The starting design was an 86-residue minibinder that sat with its beta strands against a patch of helices and loops on its target, a self-protective colicin-like immunity protein from Dyadobacter.

The target had this sequence: MVSNLKAQTDNLFQELITLLTAESKFDSYNSQFLQYVQEKHHFIQQNTDEAEVLEAIRGINRYSDEFSFTDINTKKIKVTIDNLYNLANRS

The binder began as: MRKRYRFKLLIELVRDEEVVTEPEREIEVEATLEEIIEATKKLIEAEGYKVKRVKARRKFLEVMGEDEEGNQLIYKKHIDEPSPVQ

Every structure and ranking here was a prediction, with no laboratory measurement of binding behind it.

On one side, binder residues K8, L10, V19, T21 and H78 met the target's F26, D27 and Y29, with binder E12 near that aspartate. On the other, binder F60 lay against target E66, F67 and S68, while binder R53 and Q72 reached target D71. Binder K76 spanned the two sides. Each mutant was made from the best design so far, which we'll call the template, and all mutations were in the binder.

The first mutant combined E to F at position 12, R to E at 57, E to N at 62 and Q to K at 72, and it ranked lower. In the template, E62 and Q72 made hydrogen bonds to target S68 and D71, respectively. The mutant could not be placed reliably on the target, so its contacts were unknown, and no single mutation could be blamed.

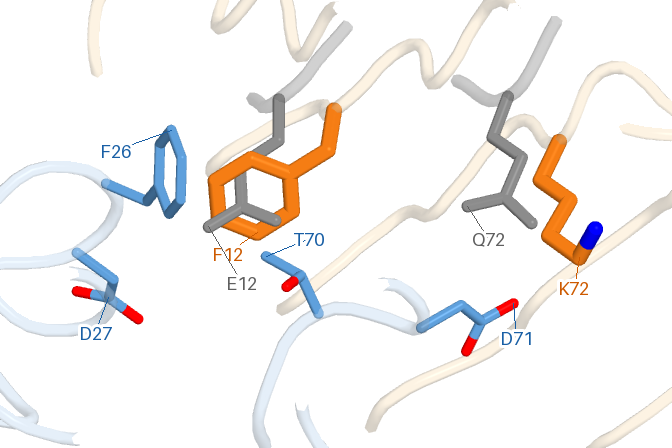
E to F at position 12 and Q to K at 72 near target F26, D27 and D71, with old side chains gray, new ones orange and target residues blue. Here and below, any dashes link polar atoms that lie close in one sampled model; the description keeps to bonds found in a majority of the models.

F to T at position 60, on its own, ranked far lower. The phenylalanine on strand 5 had rested against target E66, F67 and S68, and with threonine there was no dependable binding pose. A small, polar side chain probably could not cover the same surface as the ring.

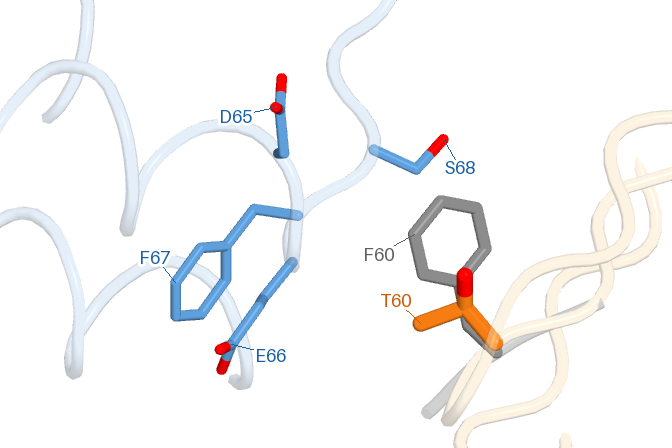
F to T at position 60, overlaid on the template's pose beside target D65, E66, F67 and S68.

Changing F to G at position 60 also put the design far lower, with its placement uncertain. Glycine removed the side chain altogether and may have loosened the strand too, but the simplest explanation for both substitutions was the loss of the ring's packing.

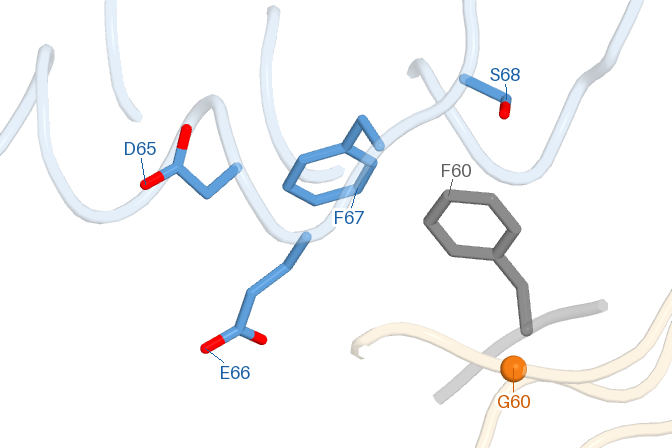
F to G at position 60, facing target D65, E66, F67 and S68.

The next mutant carried V to I at position 14, V to M at 19, K to A at 55 and E to V at 62. It ranked far lower and had no trustworthy pose. Binder V14 and K55 had only grazed the target, whereas V19 had leaned on target F26 and E62 had bonded to target S68. A valine side chain could not make that hydrogen bond, which may have contributed.

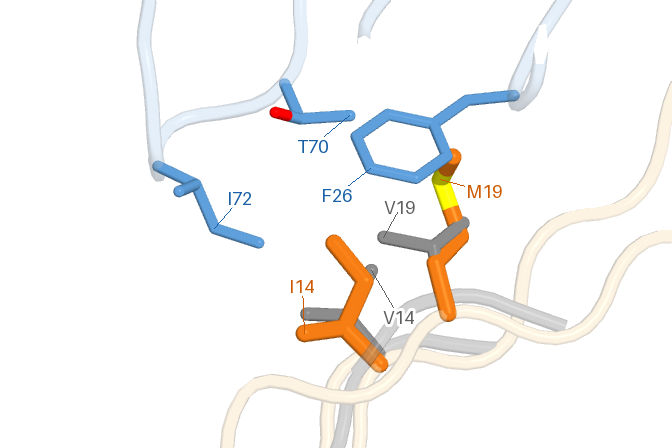
V to M at position 19 and V to I at 14, overlaid on the template's pose near target F26, T70 and I72.

With K to R at position 76, the design ranked far lower. From strand 6, the lysine had formed a salt bridge with target D27 and a hydrogen bond to the backbone of target S68. Arginine kept the charge, yet no clear pose emerged. Its larger, flatter tip may have been hard to accommodate in this particular template.

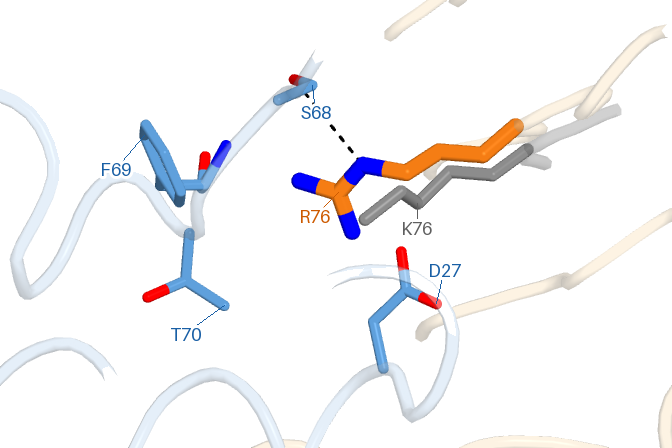
K to R at position 76, among target D27, S68, F69 and T70.

T to W at position 21, F to V at 60, Q to H at 72 and H to V at 78 together ranked far lower. The original residues had supplied hydrogen bonds to the target's F26 backbone, D71 and D27, along with the packing around target F67. The mutant's position was unresolved, consistent with the earlier losses of binder F60, though any of these mutations could have mattered.

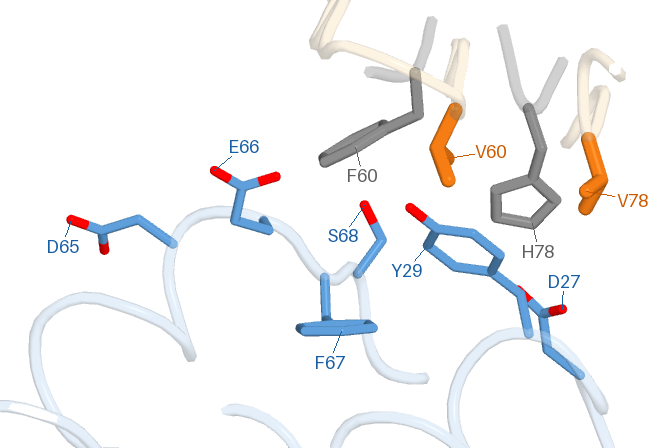
F to V at position 60 and H to V at 78, with target D27, Y29 and D65 through S68.

Taken alone, H to F at position 78 ranked far lower. This strand 6 histidine had nestled against target D27 and Y29 while hydrogen bonding to the aspartate. Phenylalanine offered a ring with no hydrogen bond donor, and the binder could no longer be placed with confidence. That suggested a ring alone was not enough beside a carboxylate.

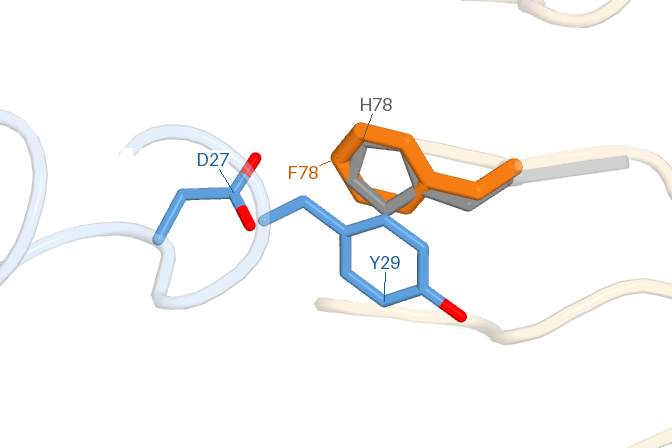
H to F at position 78, overlaid on the template's pose next to target D27 and Y29.

Then came K to L at position 8, E to P at 12, E to L at 17 and F to S at 60, which ranked far lower. Binder K8 had lain against target Y29, and E17 against target I72; the new contacts could not be read reliably. Losing the F60 ring was one plausible cause, and putting proline into strand 1 was another, since proline lacks the backbone NH used in strand pairing.

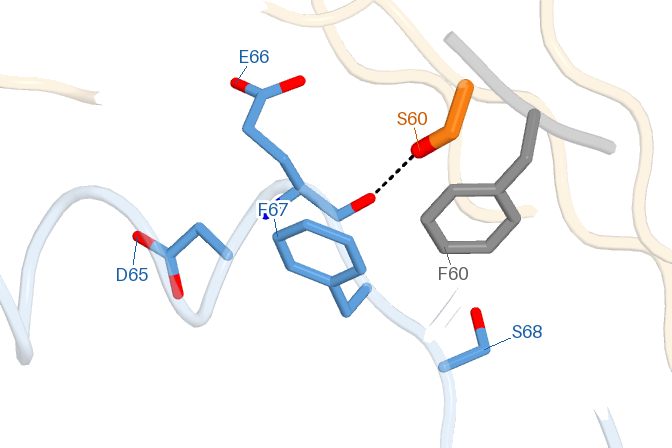
F to S at position 60, opposite target D65, E66, F67 and S68.

A mutant with V to F at position 19, T to F at 21, R to H at 57 and H to L at 78 likewise came out far lower, without a convincing pose. Bulky rings replaced the small strand 2 residues beside target F26, and leucine could not reproduce the histidine's bond to target D27. Crowding and lost hydrogen bonds were both possible explanations.

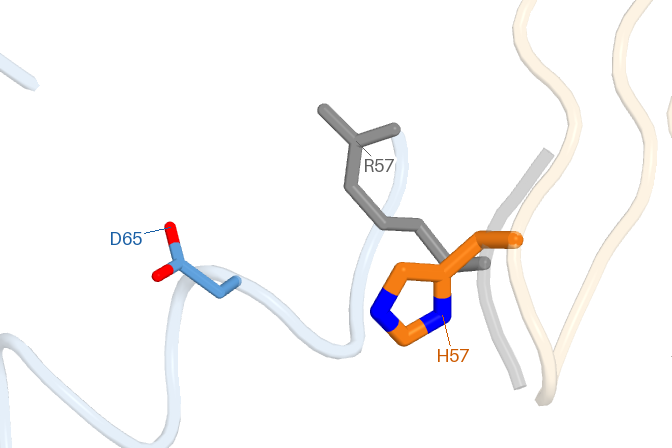
R to H at position 57, overlaid on the template's pose near target D65.

Combining L to H at position 10, E to T at 12, F to S at 60 and Q to N at 72 sent the ranking far lower. Binder L10 had pressed against target D27, and Q72 had reached target D71, a longer stretch for asparagine. With the pose in doubt and F60 gone as well, these effects could not be separated.

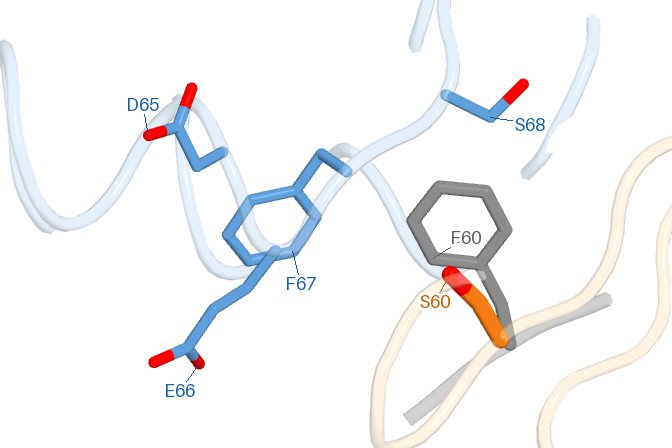
F to S at position 60, overlaid on the template's pose alongside target D65 through S68.

E to I at position 12, on its own, ranked far higher. The glutamate on strand 1 had held a negative charge close to target D27. Isoleucine only brushed target F26, so the gain probably owed more to relieving that repulsion, with a residue well suited to a strand, than to its own packing. Binder K76 also now settled against its salt bridge partner, target D27. Earlier mutants had removed this glutamate too, but always alongside other mutations that could have masked a benefit. This design became the template.

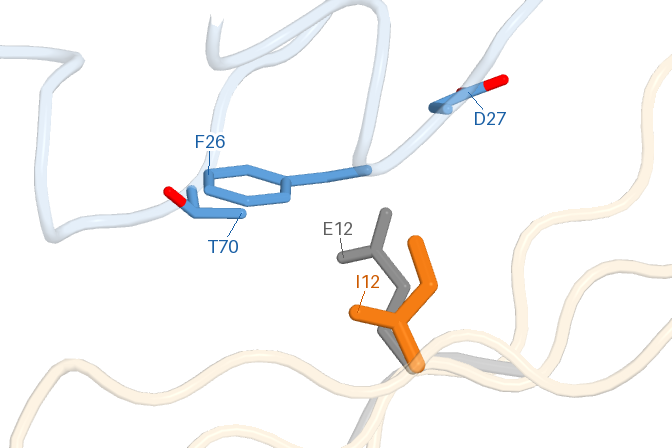
E to I at position 12, near target F26, D27 and T70.

On that template, I to S at position 12, Q to E at 72, K to F at 77 and H to F at 78 ranked far lower and left no reliable pose. Binder K77 had made no lasting contact. The mutant gave up the histidine's bond to target D27 and put an acid where glutamine had bonded to target D71, and either could have hurt.

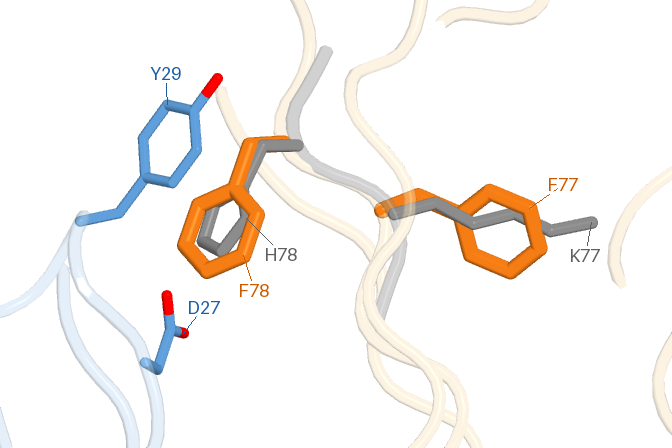
H to F at position 78 and K to F at 77, overlaid on the template's pose with target D27 and Y29.

K to R at position 59, K to Y at 77, D to Q at 80 and P to A at 82 together ranked higher. None of the old residues had touched the target consistently. Now R59, in a binder loop, made a hydrogen bond to target Q32 and a salt bridge with target E66, and its neighbour R58 paired with that same glutamate. On strand 6, Q80 bonded to target Y29, while Y77 and A82 still had no steady contact. The added polar contacts likely explained the gain, though no mutation was tested alone. All four were carried forward into the new template.

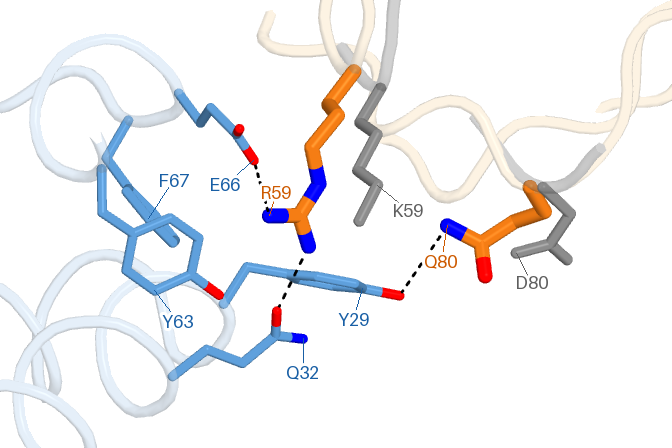
K to R at position 59 and D to Q at 80, with target Y29, Q32, Y63 and E66.

Changing V to I at position 14 left the ranking about level. Valine, on strand 1, already lay against target I72, and isoleucine extended the contact to target T70. The extra reach brought no evident benefit, so the template kept valine.

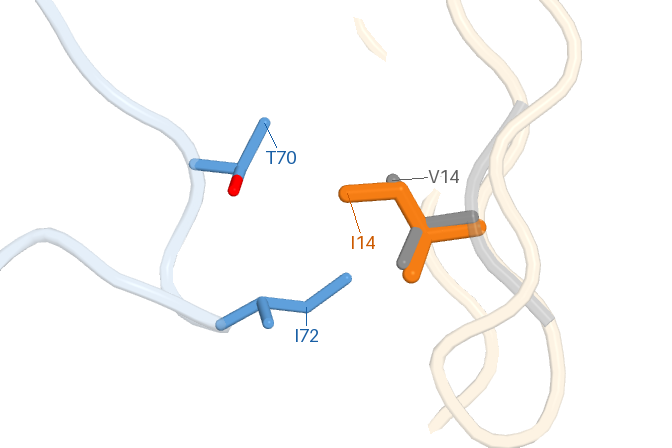
V to I at position 14, beside target T70 and I72.

Another mutant joined L to Q at position 10, F to L at 60, K to R at 76 and H to R at 78, and ranked far lower. Binder L10, K76 and H78 had surrounded target D27, and F60 had covered target E66 through S68. No secure placement remained, perhaps because both patches were disturbed at once.

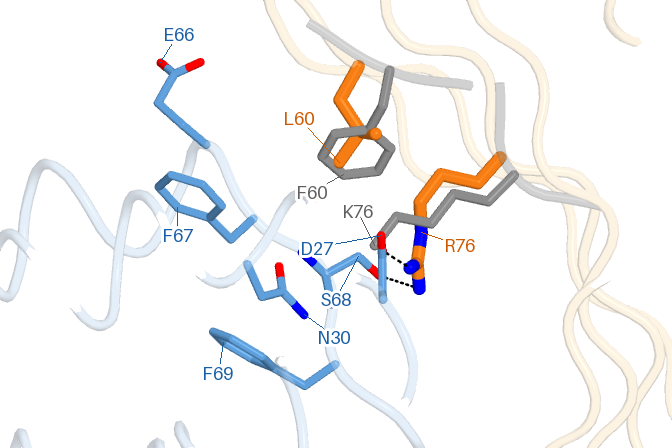
K to R at position 76 and F to L at 60, with target D27, E66, F67 and S68.

With I to F at position 12, V to Y at 14, K to T at 55 and E to V at 62, the design fell far lower. The new rings did find partners, F12 against target F26 and Y14 against target I72. But T55 lost the lysine's faint contacts, V62 merely skimmed target S68 where glutamate had bonded to it, and binder T21 lost its bond to the target's F26 backbone. The larger rings apparently did not make up for the missing hydrogen bonds.

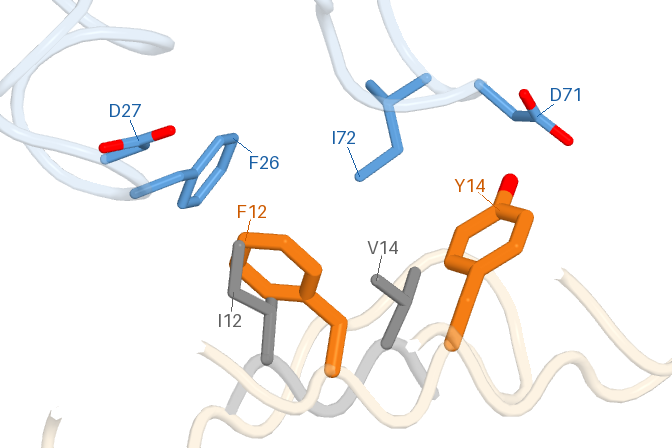
V to Y at position 14 and I to F at 12, near target F26, D27, D71 and I72.

The single mutation T to N at position 21 ranked lower. Asparagine kept the hydrogen bond to the backbone of target F26, but elsewhere binder K8 lost its packing against target Y29, as did H78 against target D27. Threonine's branched shape may have helped to hold strand 2, and the sheet with it, in position.

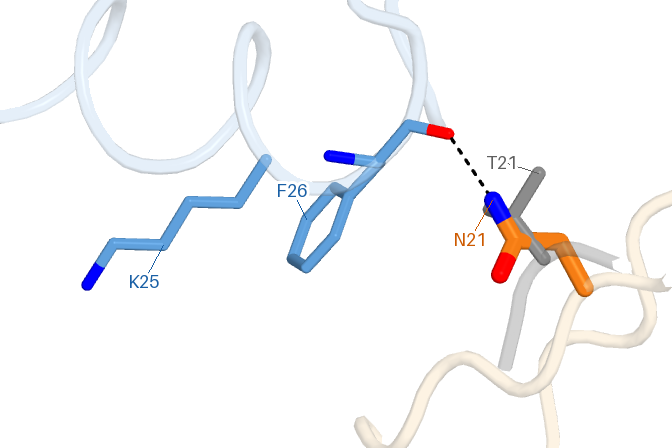
T to N at position 21, next to target K25 and F26.

E to S at position 24, R to K at 59, K to R at 76 and Q to L at 80 ranked about the same, and the template stood. Binder K59 kept the salt bridge with target E66 and lay against it, but lacked the bond to target Q32. At target Y29, S24 lost a glancing contact and L80 traded a hydrogen bond for a light touch. Binder R76 preserved the salt bridge to target D27 and the bonds to target S68. Arginine there had ranked far lower in the starting design, so its effect seemed to depend on the surrounding sequence, in a way the contacts did not explain.

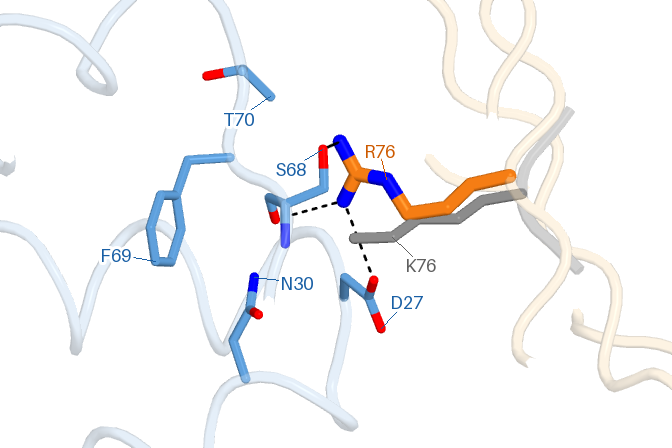
K to R at position 76, with target D27, N30, S68, F69 and T70.

The best design overall carried E to I at position 12, K to R at 59, K to Y at 77, D to Q at 80 and P to A at 82. It ranked far higher than the start, and its interface was predicted with confidence.

Its sequence was: MRKRYRFKLLIILVRDEEVVTEPEREIEVEATLEEIIEATKKLIEAEGYKVKRVKARRRFLEVMGEDEEGNQLIYKYHIQEASPVQ

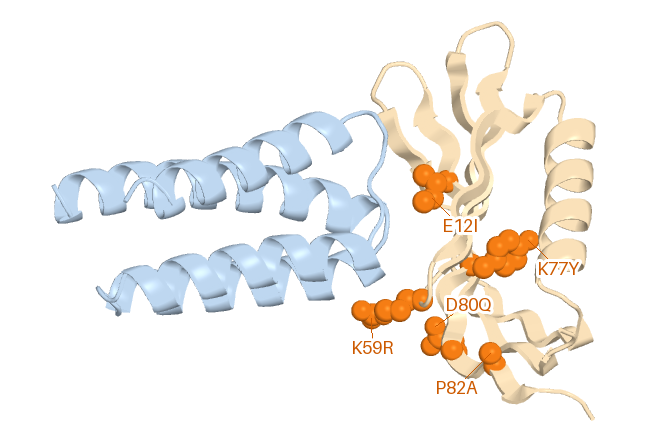
The whole final complex, with the target pale blue, the binder pale orange and the side chains that differ from the start as orange spheres.

So what did this target want from a binder? Around target D27, the predictions favored a positive side chain at binder position 76, most dependably lysine, a hydrogen bonding histidine at 78, and isoleucine in place of an acid at 12. Against target E66 through S68, they favored the broad ring of phenylalanine at 60, and at the target's F26 backbone, threonine at 21.

Around that core, the best design kept binder K8, L10, V14 and V19 for packing, E62 for a hydrogen bond to target S68, and R53 and Q72 for target D71. It also offered arginines at 58 and 59 to target E66, and glutamine at 80 to target Y29, although the evidence for these came from a group of mutations.

The predictions argued against an acid next to target D27, a small residue at binder position 60, and swapping hydrogen bonding side chains at 62 or 78 for hydrophobic ones, a cost isolated only at 78. Extra hydrophobic bulk brought no clear gain. They favored keeping the central ring and hydrogen bonds intact, and meeting the target's acidic residues with positive or neutral partners.